A binder for the VOC family protein of Streptococcus suis faces a chemically mixed site, spread over strands, loops and a short helical stretch. Flexible methionines, valines and a tyrosine lie near polar side chains, so covering the greasy surface risks burying polar groups without partners.

The target sequence is: MRLTTGIMFNGQTEAAFSLYKEVFQTEFVSPIVRMKAMMPELDGTPEGERVLYVAINIGDHQLKGNDSPDVPKDLRQHPQAYSLFVEVDSEAEGQRIFNALSEKGQVVYPLEVQPWGDYYGHLVDQFGIKWDIKIN

The starting design, a 93-residue minibinder, is: RDFFLSYFNGKYFAVYEDEDDGKAFVFAFESEEDMREFIREFDELEDFEGDESVLEFGGKKTYAYRFEDDGNVFVYSFDTREALEEFIRRRNQ

In silico complex, binder last:
């Protein structure tokens, strides 16, 4: 049994996953699958450019994404009760990742040694996704 | 076998990702029932003679068309050969 994560956006999946691919220094597992490939009548429209499927590997975990009309267009106005928790062994990499994800977003707990002893930060990225970064 | 399942605009999709080859296999169905029968009986992608094949799921024959685009593989299934042929004509337009 293995857990993976699927994130749905309403039109922002490519932008979000392009950022995550760069930040986590990874690759798309396969070329982005767009709606127009399966629905040729959408070619030349914004709907045709929406993502049907994308995936990246972050360490041993696979992060998947797609665009769905059934989710809010602006996830920043619809806070989620969960976050993506990333443990990083390098202080320099943890700081780089935290700063890159928080750009145009919101820092909730700055990345620093917290009162309970963890080297930890919590942020909401520009797409409304919550991240926890812990330096081991 | 793990599939990423999606629905858009009256169509059902099942995605299988082959990480070794860096490609996705995307299967499209006109109904949820056909998608569920496919997933239940799917063992591995069968070889096609050319771009077309006849597949059987739950004792039901379907007409499948396979094509590649942008490095991914797409497989459409239809209840009738006529629907398959209409799709091919529209795609080649």
């Amino acid at each position: 049994m293995r857990l993976t994560t699927g994130i749905m956006f309403n039109g922002q999946t490519e932008a979000a996953f392009s950022l995550y691919k760069e930040v986590f220094q990874t690759e798309f597992v396969s070329p982005i699958v767009r709606m127009k490939a399966m629905m040729p009548e959408l070619d030349g429209t914004p709907e045709g450019e929406r993502v049907l499927y994308v995936a990246i590997n972050i360490g041993d975990h696979q992060l998947k994404g797609n665009d769905s009309p059934d989710v809010p267009k602006d996830l920043r106005q619809h806070p989620q009760a969960y976050s993506l928790f990333v443990e990083v062994d390098s202080e320099a990499e943890g700081q780089r990742i935290f700063n890159a994800l928080s750009e145009k977003g919101q820092v909730v707990y700055p990345l620093e040694v917290q009162p309970w002893g963890d080297y930890y930060g919590h942020l909401v990225d520009q797409f409304g996704i919550k991240w926890d970064i812990k330096i081991n | 076998r793990d599939f990423f399942l999606s629905y858009f605009n009256g169509k059902y999709f099942a995605v299988y990702e082959d990480e070794d080859d860096g490609k996705a296999f995307v299967f499209a169905f006109e109904s949820e029932e056909d998608m569920r029968e496919f997933i239940r009986e799917f063992d591995e992608l069968e070889d096609f003679e050319g771009d077309e094949s006849v597949l059987e799921f739950g004792g039901k024959k379907t007409y499948a068309y396979r094509f590649e685009d942008d490095g991914n593989v797409f497989v459409y299934s239809f209840d009738t050969r006529e629907a398959l042929e209409e799709f091919i004509r529209r795609r080649n337009q």

Nothing here is measured in a lab: every structure and every outcome is a computed prediction. Each step mutates the binder, starting from the best design so far, and is judged against that design.

Problem. Binder K23, on strand 3, only grazes target V29, S30 and P31. Does K23R undermine what the starting design does well?

Solution. No, it is predicted to keep pace, and it is not adopted. Arginine still just skims target V29 and S30, so this is probably a neutral trade of positive charges at the rim. Binder E17 loses a hydrogen bond to target Q62 at no evident cost.

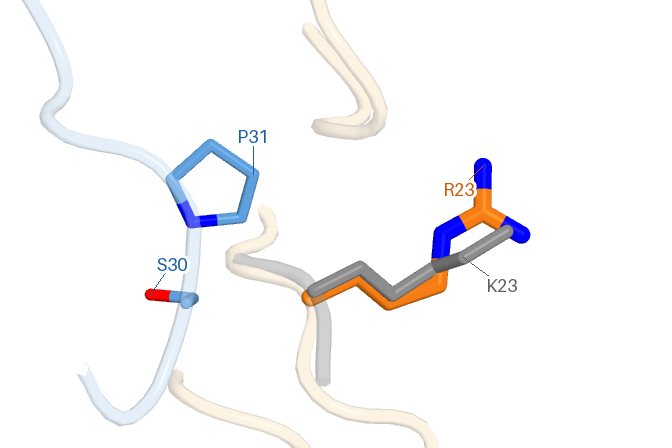
K23R near target S30 and P31, with the old side chain gray, the new one orange and the target's residues blue. These views use one predicted model apiece and draw its polar contacts as dashes; some don't hold up in repeat predictions, and the text doesn't count them.

Problem. Binder E17, on strand 2, rests on target V29 and Y53 and hydrogen-bonds to S30, Y53 and Q62. Binder V26 (strand 3) and F74 (strand 6) both lie against target V33 and M38, with F74 also reaching A37. Do E17I, V26P and F74I together improve binding?

Solution. No, predicted binding is far worse, and no reliable complex emerges. Isoleucine cannot make glutamate's hydrogen bonds and proline tends to disrupt strands, but the blame cannot be divided among the three mutations.

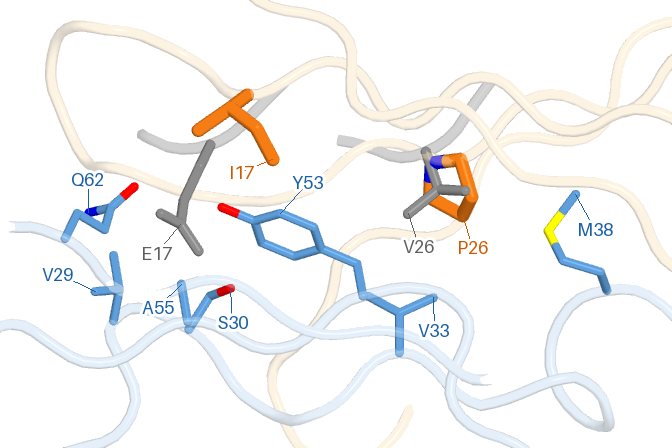
E17I and V26P with target V29, S30, V33, M38, Y53 and Q62.

Problem. Consider E17T alone, at the binder position that hydrogen-bonds to target S30, Y53 and Q62. Is binding up, down or flat?

Solution. Down, in the prediction. Threonine retains only the bond to target Y53, and binder E19 lets go of target V29 and Q62. New contacts along binder strand 1 do not compensate. A lone hydroxyl probably cannot serve several partners as a carboxylate can.

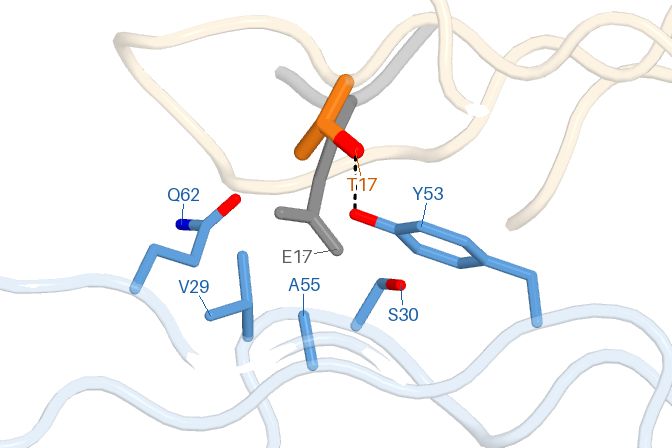
E17T among target V29, S30, Y53 and Q62.

Problem. Binder N72, on strand 6, sits against target P31 and hydrogen-bonds to its backbone. Does N72V improve complementarity?

Solution. No, modelled binding worsens. Valine touches target V33 instead, and binder E19 again loses its contacts. The likely lesson is that an exposed backbone group needs a polar partner, which extra hydrophobic contact does not replace.

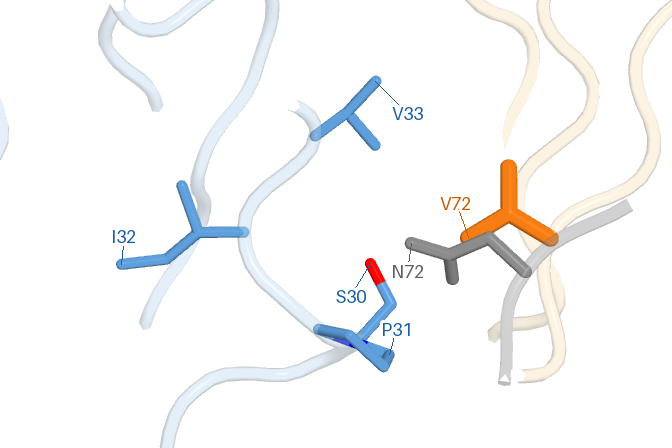
N72V beside target S30, P31, I32 and V33.

Problem. Binder E19, in a loop, leans on target V29 and hydrogen-bonds to Q62. If you were ordering a variant, would E19N be a better or worse bet than the best design so far?

Solution. Neither: predicted binding is about the same, and E19 stays. The shorter asparagine hardly reaches either target residue, suggesting that these contacts contribute little here.

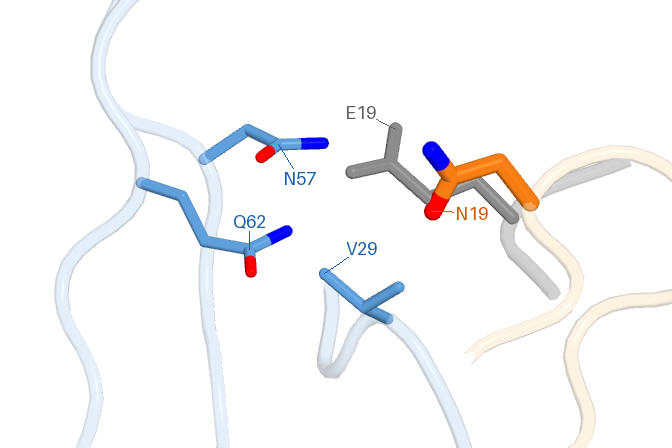
E19N near target V29, N57 and Q62.

Problem. Binder E17 bonds to target S30, Y53 and Q62, binder V26 covers target V33 and M38, and binder D69, on strand 5, brushes target A37. Would you expect E17F, V26L and D69G together to loosen the hold?

Solution. Yes, the predicted hold is far weaker, with no trustworthy arrangement to inspect. Larger hydrophobic residues may crowd the interface and strand the polar groups, while glycine may destabilize its strand. None is tested alone.

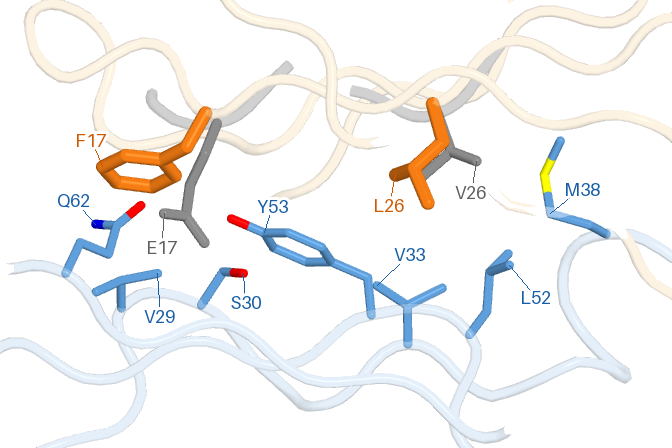
E17F and V26L with target V29, S30, V33, M38, Y53 and Q62.

Problem. Binder F4, on strand 1, lies across target Y53, K64 and N66. On strand 3, binder G22 skims target V29, S30 and P31, and binder A24 skims target S30 and V33. Do F4L, G22L and A24L undermine the design?

Solution. Yes, severely: the prediction no longer settles on a bound position. Losing a flat ring could matter, as could adding bulk to strand 3, but the causes are inseparable.

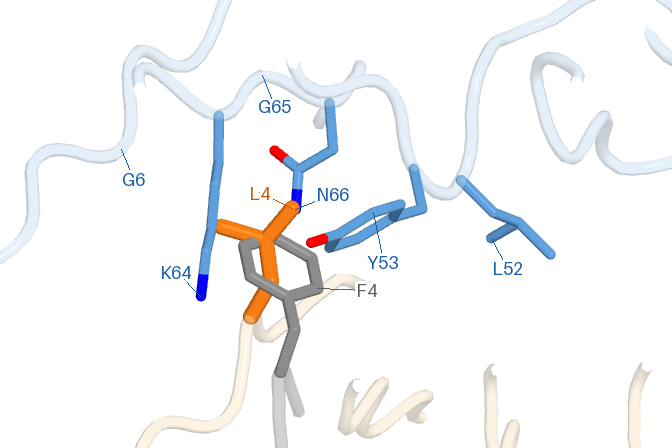
F4L beside target Y53, K64 and N66.

Problem. Binder G22 has only a glancing encounter with target V29, S30 and P31. Does G22K make the binder bind better?

Solution. Yes, predicted binding rises, and G22K is carried forward. The contacts do not explain why: lysine grazes the same residues, and binder E17 loses its bond to target Q62. Replacing flexible glycine may steady the strand.

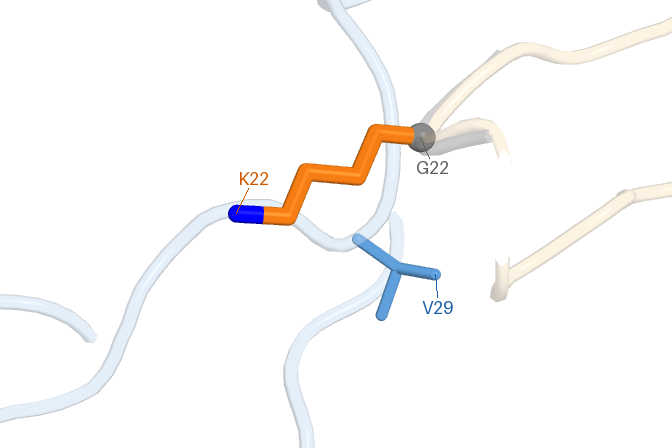
G22K next to target V29.

Problem. Binder E17 now touches target V29, S30 and Y53, hydrogen-bonding to the last two. Up, down or flat after E17D?

Solution. Up, by prediction, and D17 is kept. Aspartate preserves both hydrogen bonds and still rests on target V29 and Y53. Binder E19 gains a bond to target N57, and binder F8 reaches target P69. Given the threonine result, the carboxylate seems to matter more than length, and a shorter one has less flexibility to lose on binding.

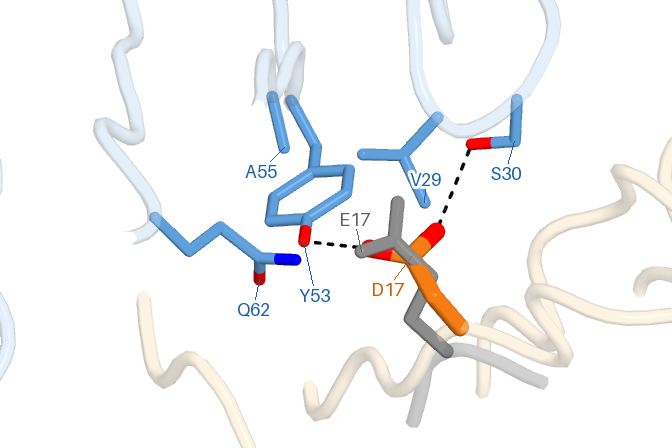
E17D among target V29, S30, Y53 and Q62.

Problem. Binder V15, on strand 2, nestles against target Y53. Does V15F improve the fit?

Solution. No, computed binding falls sharply. Phenylalanine touches target L52 as well as Y53, but binder A28 loses contact with target M38. The ring is probably too large and pushes the surfaces out of register.

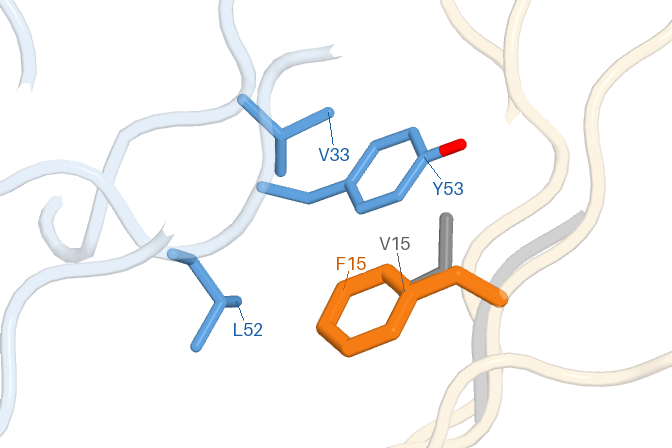
V15F with target V33, L52 and Y53.

Problem. Binder Y76, on strand 6, lies against target M38, while binder L5 (strand 1) and F57 (strand 4) make no lasting target contact. Is a variant with L5V, F57V and Y76A a better or worse choice?

Solution. Better, according to the prediction, and all three are retained. Alanine still touches target M38. From helix 2, binder F87 now meets target M38 and binder R90 meets target P40, although binder F67 leaves target A37. Smaller side chains may let the helix approach, but no single mutation can take the credit.

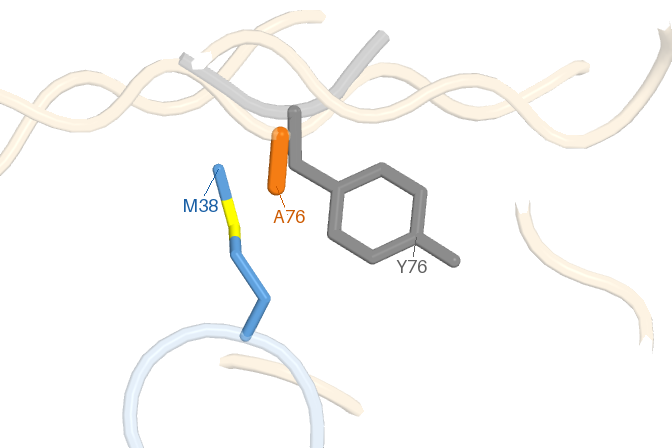
Y76A beside target M38.

Problem. Binder F67, on strand 5, touches target M38, and binder F74 covers target V33, A37 and M38. Binder D70, in a loop, brushes target P31 and I32. Would F67Y, D70K and F74E loosen the hold?

Solution. Yes, the modelled hold weakens drastically, leaving no credible complex. Burying glutamate against a hydrophobic patch is a plausible cause, though the added hydroxyl and the charge reversal may contribute.

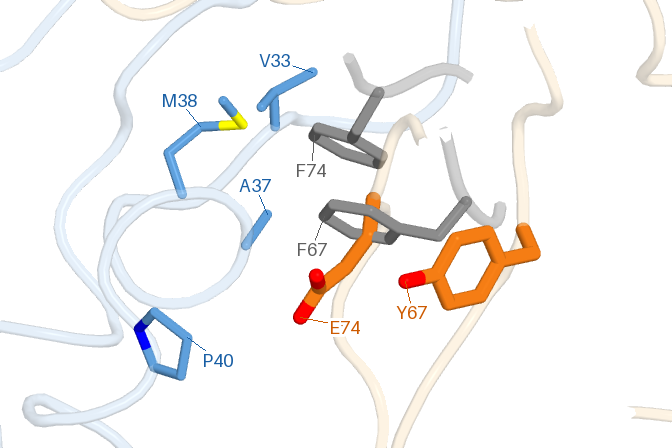
F74E and F67Y with target V33, A37, M38 and P40.

Problem. Binder R90, on helix 2, rests on target P40. Does R90V undermine the design?

Solution. No, predicted binding holds level, and R90 remains. Valine touches target P40 and E41, and binder R91 also reaches that proline. This edge apparently accepts either valine or the carbon stretch of arginine.

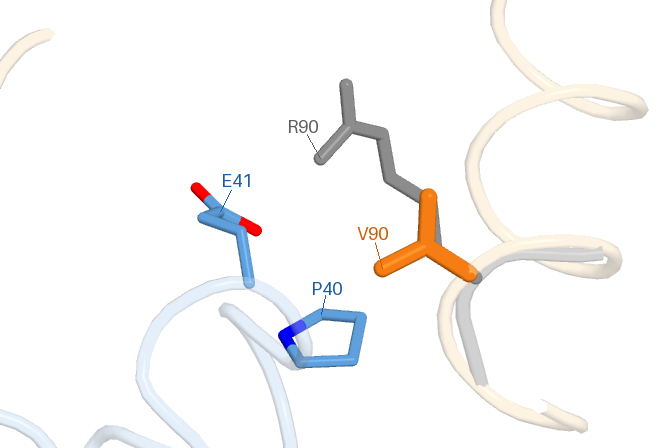
R90V beside target P40 and E41.

Problem. Binder Y7 (strand 1) and S53 (strand 4) have no persistent target contact, and binder K23 skims target V29 and S30. Do Y7S, K23R and S53A together improve binding?

Solution. Yes, predicted binding improves, and all three are carried forward. None gains a direct contact, but binder F13 now meets target M35 and binder V26 meets target L52, while binder N9 leaves target M39. K23R alone was neutral in an earlier background, so an indirect adjustment of the sheet is plausible but unproven.

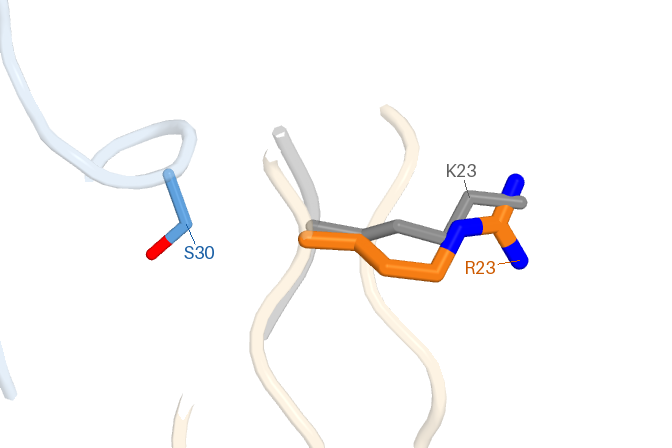
K23R near target S30.

Problem. Binder F74 spans target V33, A37 and M38. Is binding up, down or flat after F74L?

Solution. Flat, as modelled, so F74 stays. Leucine keeps target A37 and M38 but misses V33. Binder F67 loses target M38, while binder D17 gains a salt bridge to target K64. Hydrophobic cover may suffice here without a ring.

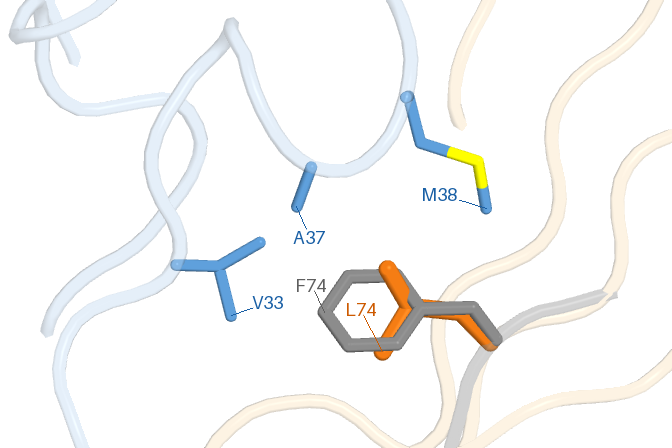
F74L against target V33, A37 and M38.

Problem. On strand 2, binder K11 touches target M39, and binder F13 covers target M35, M38 and L52. Binder A28, on strand 3, touches target M38. Do K11M, F13Y and A28Q improve complementarity?

Solution. No, predicted binding worsens. Binder M11 makes no steady contact, Y13 exchanges target M35 for M39, and Q28 stays on target M38. Binder V26 also loses target L52. New polar groups may sit poorly among the methionines, although no mutation is isolated.

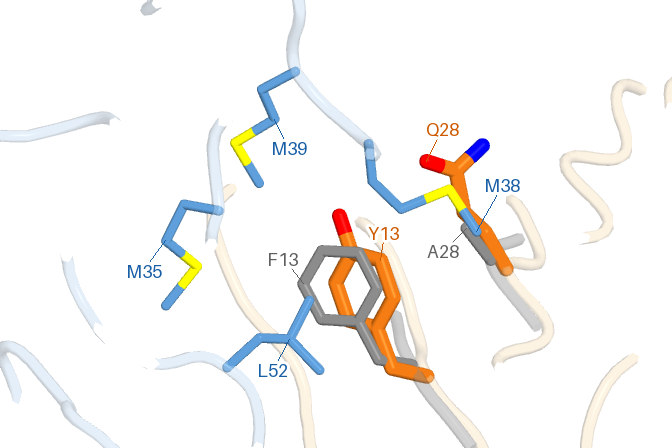
F13Y and A28Q among target M35, M38, M39 and L52.

The best design overall carries L5V, Y7S, E17D, G22K, K23R, S53A, F57V and Y76A. It is predicted to bind far better than the start, with a confidently modelled interface.

Its sequence is: RDFFVSSFNGKYFAVYDDEDDKRAFVFAFESEEDMREFIREFDELEDFEGDEAVLEVGGKKTYAYRFEDDGNVFVASFDTREALEEFIRRRNQ

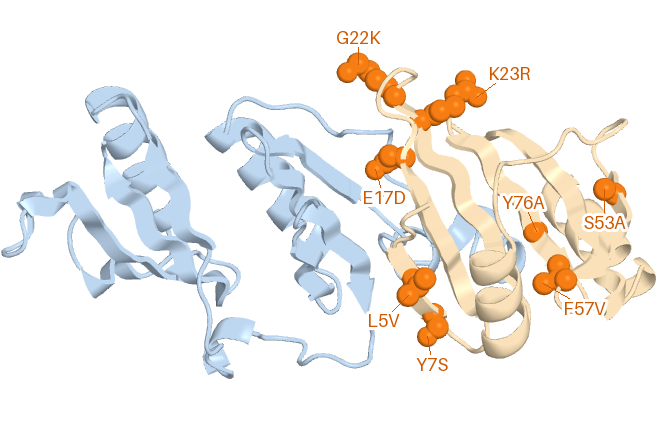
The whole final complex, with the target pale blue, the binder pale orange and the side chains that differ from the start as orange spheres.

The predictions favor a hydrophobic cradle for target M38 and its neighbors, built from binder F13, V26, A28, F67, F74, A76 and F87, with leucine tolerated at 74. Binder F8 covers target M35 and M39, while binder F4 and a compact V15 rest on target Y53.

They also favor two polar anchors: a carboxylate at binder position 17, preferably aspartate, for target S30 and Y53, and binder N72 for the backbone of target P31. Binder positions 19, 23 and 90 are more forgiving, and lysine is preferred to glycine at 22. The changes to avoid are a bulky ring at binder position 15, the loss of either anchor's hydrogen bonds and, less certainly, polar or charged groups in the methionine cradle.